# Design review of a nanobody against a DUF2249 domain-containing protein

Target, a DUF2249 domain-containing protein from Betaproteobacteria (possibly one domain of it): MTGAGAPGARTWNADDGLHVDVRGLQAPQPLVLILQMVHEVGPHGVLIVHHDRDPLLLYPELVQIGWWAERIPGEPGEVRLRLAAAP

Starting nanobody, numbered sequentially along the chain: QVQLVESGGGLVQAGGTLKLSCAASGSTSSIFEMAWYRQAPGKQRELVASIFSNGKIYYADSVKGRFTISKDNAENTLYLRMNSLKPEDTAVYYCKALSFESGLDYAYWGQGTQVTVSS

Folding the sequences together gives this model.
Amino acid sequence: MTGAGAPGARTWNADDGLHVDVRGLQAPQPLVLILQMVHEVGPHGVLIVHHDRDPLLLYPELVQIGWWAERIPGEPGEVRLRLAAAP
Amino acid sequence: QVQLVESGGGLVQAGGTLKLSCAASGSTSSIFEMAWYRQAPGKQRELVASIFSNGKIYYADSVKGRFTISKDNAENTLYLRMNSLKPEDTAVYYCKALSFESGLDYAYWGQGTQVTVSS
Repeated sequence: MTGAGAPGARTWNADDGLHVDVRGLQAPQPLVLILQMVHEVGPHGVLIVHHDRDPLLLYPELVQIGWWAERIPGEPGEVRLRLAAAP
Repeated sequence: QVQLVESGGGLVQAGGTLKLSCAASGSTSSIFEMAWYRQAPGKQRELVASIFSNGKIYYADSVKGRFTISKDNAENTLYLRMNSLKPEDTAVYYCKALSFESGLDYAYWGQGTQVTVSS
């Protein structure tokens, strides 16, 4: 019905932040979605990214907009990142 | 391979209007985000506005309501219409594009265009 061209990522709120699961998405969709959500969450928000690989090109882009990422524990085969505005 | 060329900068009095253009050439169909950044003397470069290929647009708080980003996809040209300009808007304005080419993400930057707002 609707959803053609949808990003396909699942999001949910939890105590530690807004979560987005980009595993299984084709590049560049993970980078696109993460950057858009960083903009939408705003400077006081926290985004928890569930990725299937280490997204090396994300890190310099976060720096350009005053954010940074920290690797946190995740599931086997998962790269889990906590994103927030840099201090 | 993407090349970006900015134009439309200049000297304008406070309260005035300018429209910046950024012409993109090369592998432009692979671009998924275009943005304007600015850098004032002695300050870090900062995001002004961005537009994604799905049409989502984001503005820095300092320019929201005064600046409008838009893109002409047929001409592959990014615009920034700047109204109610203030002296603190004085900066070199840079166009940036993010693209996905042959399995890799790339960032491209223009050379910049100077905007000077006099009081």

All structures and outcomes here were predicted, so experiments might show something different.

## Trial 1

With tyrosine 58 to phenylalanine in CDR2 and serine 102 to glycine in CDR3, predicted engagement was worse than for the starting design, the first reference. Phe58 still lay against target Gln36, His39 and Glu40, but lacked the hydroxyl that had hydrogen-bonded to Glu40. That loss was the likelier cause, although glycine, which made no steady contact, may have loosened CDR3.

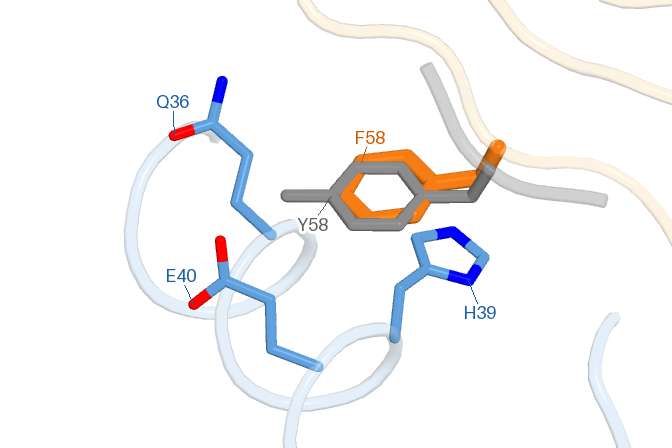
Tyrosine 58 (gray) to phenylalanine (orange), with target Gln36, His39 and Glu40 in blue. In every panel, a dashed line is a polar contact in that particular model; the description keeps to bonds found in a majority of the models.

## Trial 2

Basically, phenylalanine 32 to methionine in CDR1 pushed predicted binding far downward. The ring had rested on target Pro28, Leu31 and Val32, and the variant could not be placed with confidence. This hydrophobic patch seemed to need a broad, rigid partner, which flexible methionine could not supply.

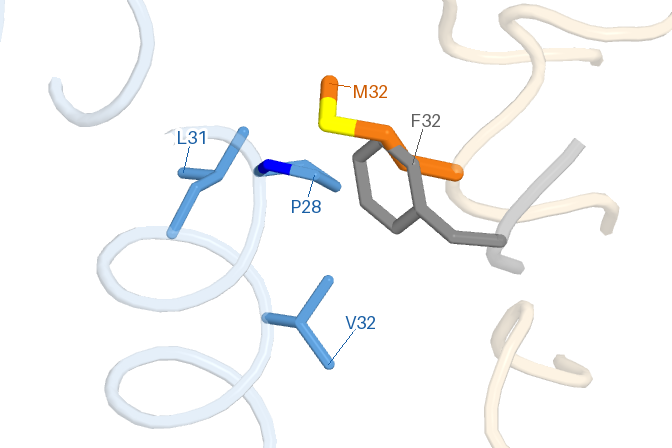
Phenylalanine 32 to methionine, with target Pro28, Leu31 and Val32.

## Trial 3

Relative to the reference, a design with asparagine 54 to tyrosine and phenylalanine 100 to tryptophan was predicted to bind far worse. In CDR2, Asn54 had hydrogen-bonded to target Gln36, while Phe100 in CDR3 had covered target Ala27 and Pro28. No reliable complex emerged, and either larger side chain might have crowded its site.

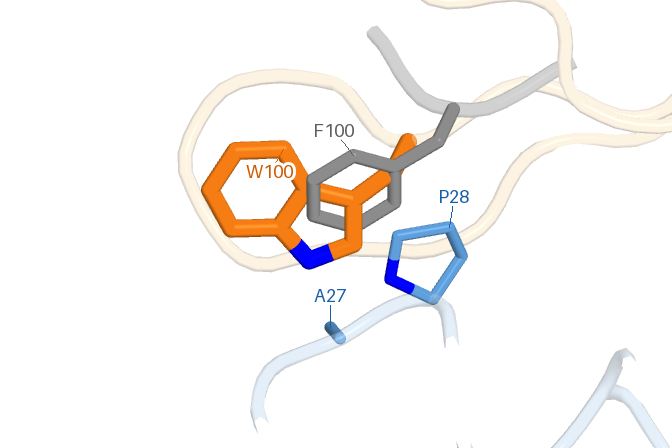
Phenylalanine 100 to tryptophan, with target Ala27 and Pro28.

## Trial 4

It seemed that asparagine 54 to leucine left computed affinity much lower, with the nanobody's placement uncertain. Leucine is close to asparagine in size but cannot form its hydrogen bond to target Gln36, which suggested that this position needed polarity.

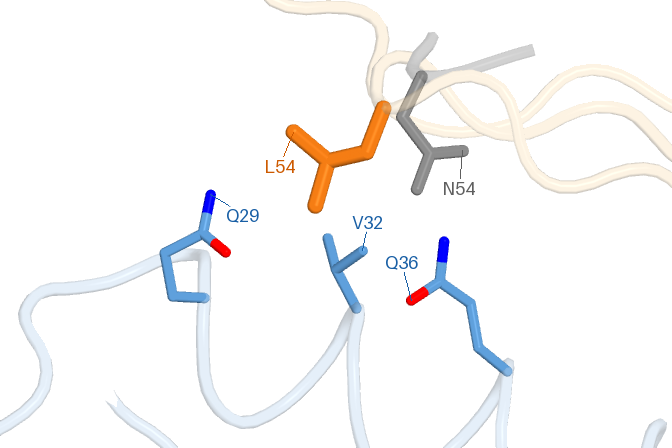
Asparagine 54 to leucine, with target Gln29, Val32 and Gln36.

## Trial 5

With serine 50 to valine in CDR2, the target was predicted to be engaged about as well as by the reference. Valine settled against target His39, which serine had only grazed, but binder Glu33 now lay near target Glu61. Repulsion between those acids may have offset the added packing. Serine was retained.

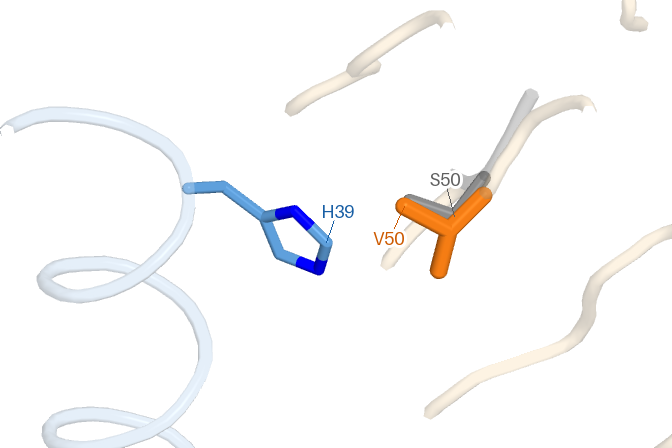
Serine 50 to valine, with target His39.

## Trial 6

In short, leucine 98 to arginine in CDR3 drove modelled binding sharply down. Leucine had leaned on target Glu61, yet offering that acid a positive charge yielded no dependable complex. The nearby target Leu31, Leu35 and Leu57 probably made the site too hydrophobic for arginine.

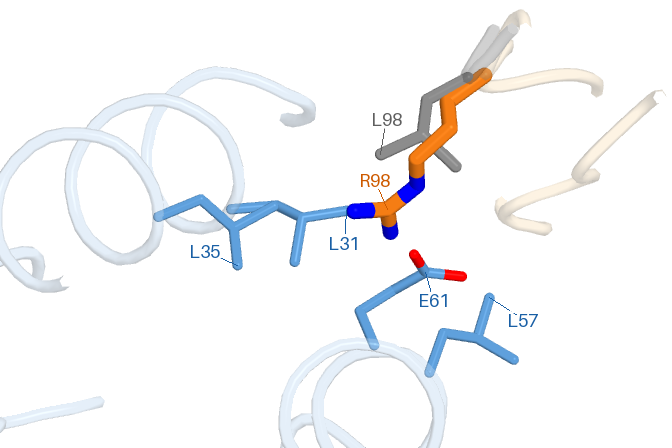
Leucine 98 to arginine, with target Leu31, Leu35, Leu57 and Glu61.

## Trial 7

Compared with the reference, serine 53 to leucine in CDR2 plus leucine 104 to arginine in CDR3 gave better predicted binding, and this design became the reference. Neither position touched the target steadily before or after, and binder Phe52 lost its contact with target His39. The contacts did not explain the gain, and neither replacement could be credited alone.

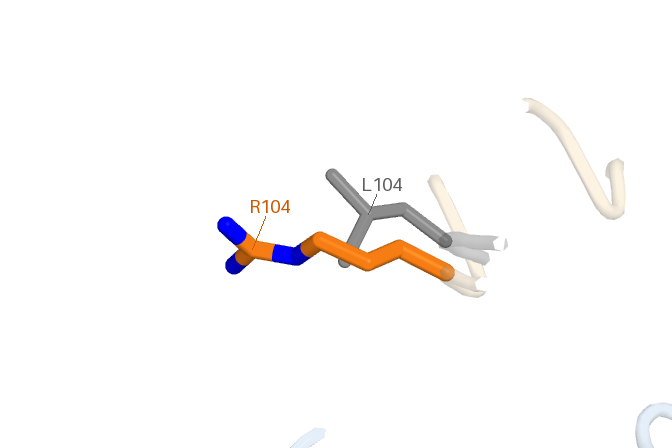
Leucine 104 to arginine, with no target residue near enough to draw.

## Trial 8

It appeared that aspartate 105 to leucine in CDR3 left predicted affinity lower. Leucine kept the contacts with target Leu31 and Leu57 and also reached Glu61. Elsewhere, binder Phe52 regained target His39, but binder Phe32 lost target Pro28. The extra hydrophobic contact may have come at the expense of the CDR1 fit.

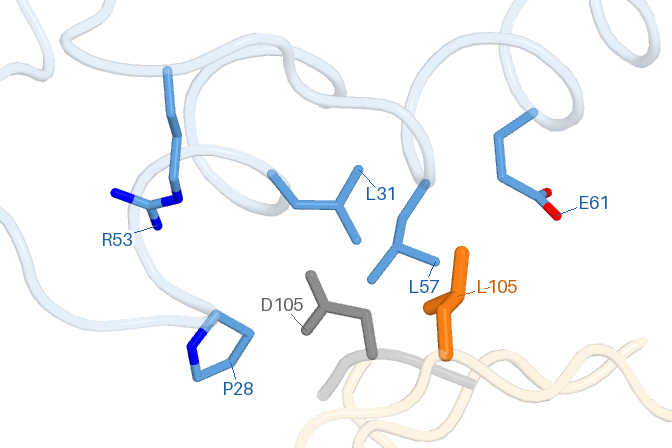
Aspartate 105 to leucine, with target Pro28, Leu31, Arg53, Leu57 and Glu61.

## Trial 9

With phenylalanine 100 to histidine and tyrosine 106 to methionine in CDR3, modelled engagement was better, and both replacements entered the reference. Histidine preserved the ring contact with target Ala27 and Pro28, while methionine, like tyrosine, only brushed target Leu57. A smaller, more polar ring may have suited the target loop, but the unchanged contacts did not reveal which replacement helped.

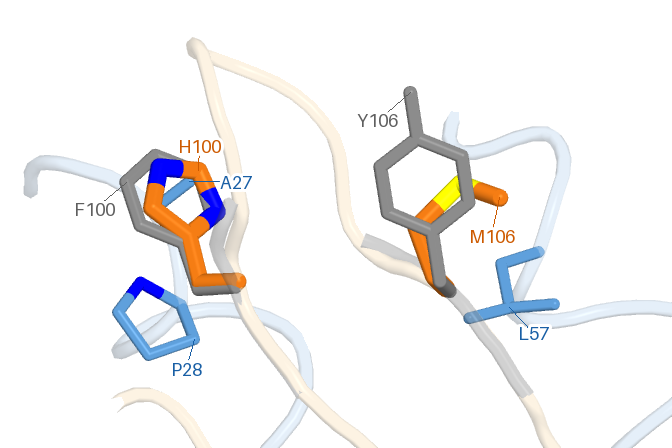
Phenylalanine 100 to histidine and tyrosine 106 to methionine, with target Ala27, Pro28 and Leu57.

## Trial 10

Essentially, leucine 53 to serine with aspartate 105 to phenylalanine pushed expected binding far down and left the docking unresolved. Binder Leu53 had made no steady contact, whereas Asp105 had by now nestled against target Pro28, Leu31 and Leu57. A bulky ring plausibly fitted poorly there, though undoing the earlier replacement at 53 may also have mattered.

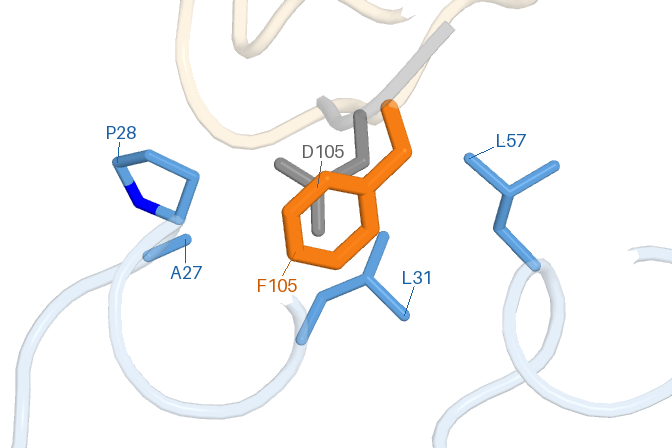
Aspartate 105 to phenylalanine, overlaid on the earlier pose, with target Ala27, Pro28, Leu31 and Leu57.

## Trial 11

Relative to the reference, a variant with serine 50 to lysine and leucine 98 to glycine was predicted to bind far worse, and its orientation was uncertain. Glycine removed the side chain that had met target Glu61, while lysine put length and charge where serine had skimmed target His39. Either could have been responsible.

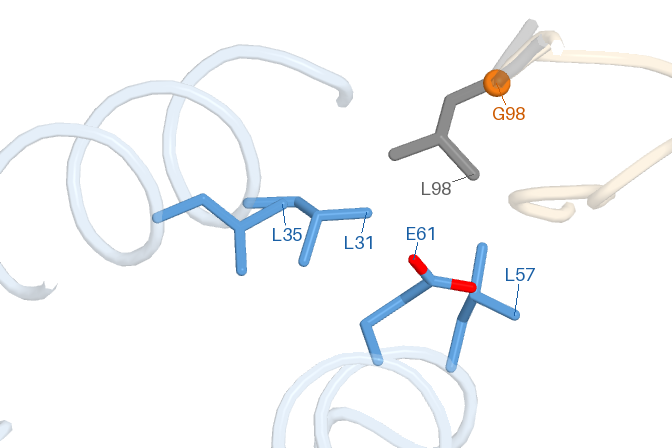
Leucine 98 to glycine, overlaid on the earlier pose, with target Leu31, Leu35, Leu57 and Glu61.

## Trial 12

It seemed that glutamate 33 to threonine in CDR1 left modelled affinity lower. A faint contact with target Leu35 disappeared, while binder Lys96 gained a hydrogen bond to target Gln64. These small shifts offered no clear explanation for the decline.

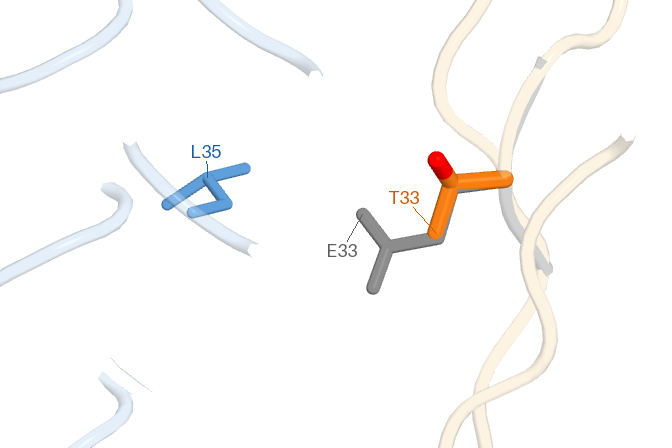
Glutamate 33 to threonine, with target Leu35.

## Trial 13

With leucine 98 to tyrosine and methionine 106 to leucine in place, predicted engagement was far worse, and no trustworthy arrangement was found. Binder Met106 had scarcely reached target Leu57, so suspicion fell mainly on the large ring introduced beside target Glu61, although the pair was not separated.

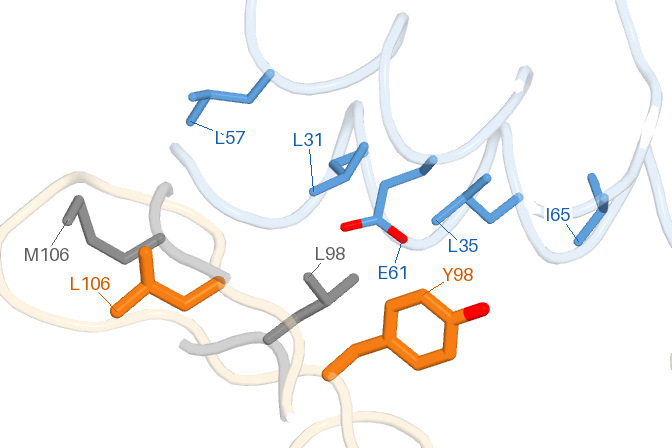
Leucine 98 to tyrosine and methionine 106 to leucine, with target Leu31, Leu35, Leu57, Glu61 and Ile65.

## Trial 14

Basically, phenylalanine 52 to tryptophan in CDR2 with aspartate 105 to glutamate sent computed binding steeply downward. Trp52 still met target Val32, Leu35 and Gln36, and Glu105 still met target Pro28, Leu31 and Leu57. The contacts left the loss unexplained, but both side chains had grown and may have strained the fit.

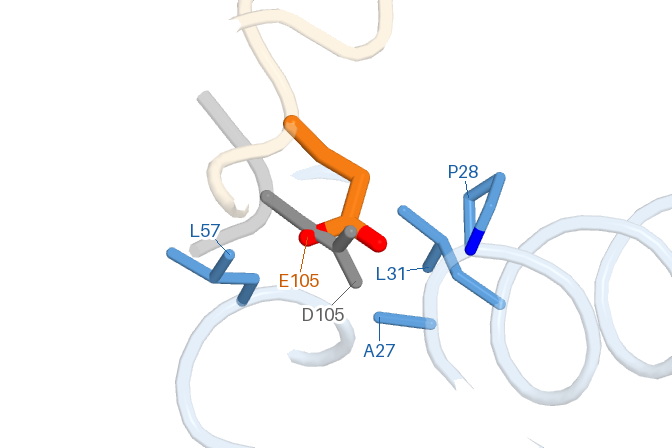
Aspartate 105 to glutamate, with target Ala27, Pro28, Leu31 and Leu57.

## Trial 15

Against the reference, phenylalanine 52 to tyrosine was expected to bind worse. The ring stayed on target Val32 and Gln36 but lost Leu35. Accommodating the hydroxyl may have drawn it away from this hydrophobic part of the target helix.

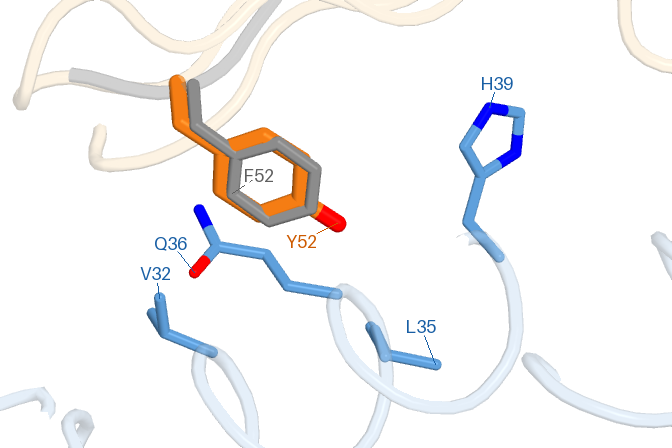
Phenylalanine 52 to tyrosine, with target Val32, Leu35, Gln36 and His39.

## Trial 16

It appeared that aspartate 105 to leucine, repeated on the newer reference, left predicted affinity far lower. Leucine held target Leu31 and Leu57 but gave up Pro28. Together with trial 8, this suggested that short, polar aspartate suited the position despite its hydrophobic neighbours.

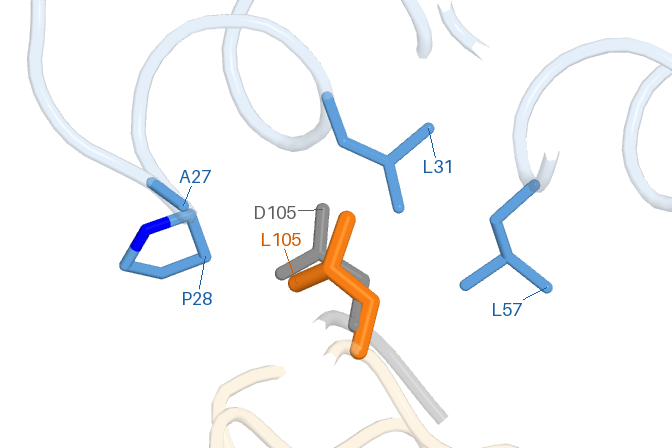
Aspartate 105 to leucine, with target Ala27, Pro28, Leu31 and Leu57.

## Trial 17

With asparagine 54 to aspartate in place, the target was predicted to be engaged better, and the variant became the reference. The hydrogen bond to target Gln36 persisted. Aspartate has nearly the same shape as asparagine, and its charged carboxylate may have been a stronger acceptor for the glutamine amide.

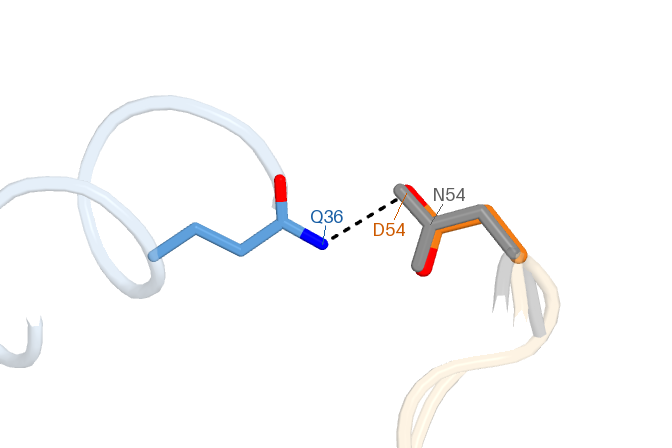
Asparagine 54 to aspartate, with target Gln36.

## Trial 18

In short, serine 50 to threonine with tyrosine 58 to arginine pushed modelled binding far downward, leaving no convincing complex. Tyrosine had spanned target Gln36, His39 and Glu40 and hydrogen-bonded to Glu40. Since binder position 50 had earlier tolerated valine, which resembles threonine in shape, losing the tyrosine was the likelier cause.

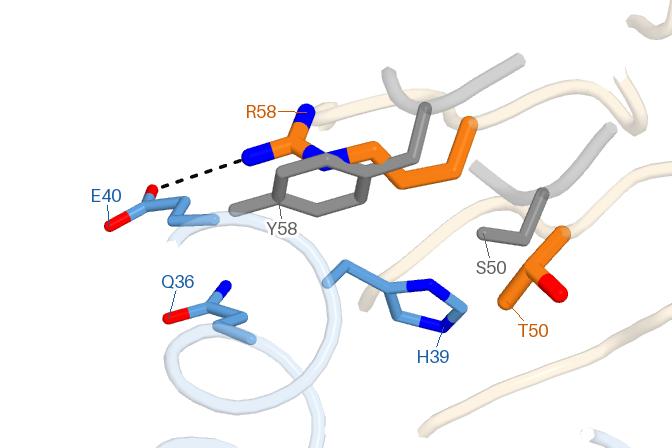
Tyrosine 58 to arginine and serine 50 to threonine, with target Gln36, His39 and Glu40.

## Trial 19

Relative to the reference, serine 50 to alanine with lysine 96 to phenylalanine gave far worse predicted binding and no reliable placement. Lys96 in CDR3 had formed a salt bridge with target Glu61, which phenylalanine cannot make. That probably mattered more than trimming a serine that hardly met target His39.

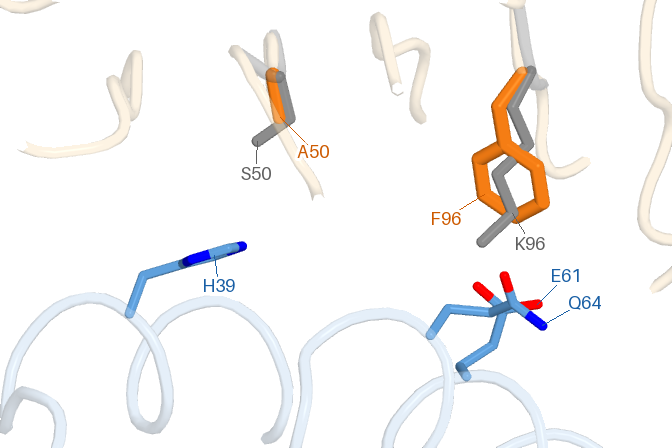
Lysine 96 to phenylalanine and serine 50 to alanine, overlaid on the earlier pose, with target His39, Glu61 and Gln64.

## The best design and what the predictions favored

The design from trial 17 was the best overall and was predicted to bind far better than the start. It carried serine 53 to leucine, asparagine 54 to aspartate, phenylalanine 100 to histidine, leucine 104 to arginine and tyrosine 106 to methionine.

Final sequence: QVQLVESGGGLVQAGGTLKLSCAASGSTSSIFEMAWYRQAPGKQRELVASIFLDGKIYYADSVKGRFTISKDNAENTLYLRMNSLKPEDTAVYYCKALSHESGRDMAYWGQGTQVTVSS

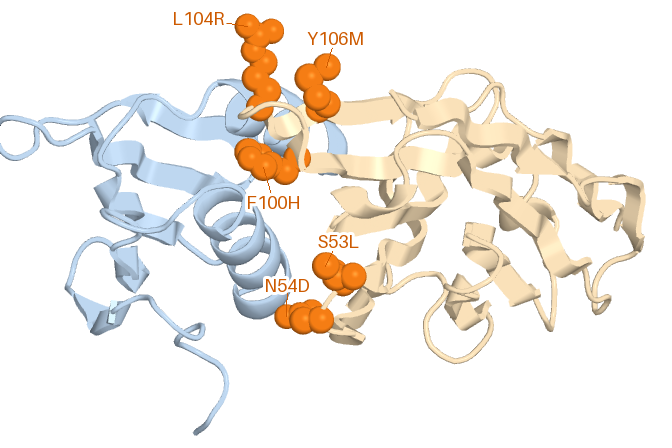
The final complex, with the target pale blue, the binder pale orange and the replaced side chains as orange spheres.

In the confidently modelled final interface, binder Phe32 covered target Pro28, Leu31 and Val32, and binder Phe52 covered target Val32, Leu35 and Gln36. The predictions favored phenylalanine at both positions, surrounded by specific polar partners: a short acceptor at 54 for target Gln36, Lys56 and Tyr58 for target Glu40, and Lys96 for target Glu61. CDR3 fared best with Leu98 against target Glu61, His100 on target Ala27 and Pro28, and compact Asp105 beside target Pro28, Leu31 and Leu57. In the framework, which was never varied, Tyr37, Arg45 and Trp109 met target Gln64, and Leu47 met target Ile65.

Single replacements in the binder argued against methionine at 32, threonine at 33, tyrosine at 52, arginine at 98, and leucine at 54 or 105. Paired replacements warned, less directly, against enlarging 52, 98 or 105 and against giving up Tyr58 or Lys96. Overall, the predictions favored keeping the size of the central side chains and their polar pairings over adding bulk or hydrophobic contact.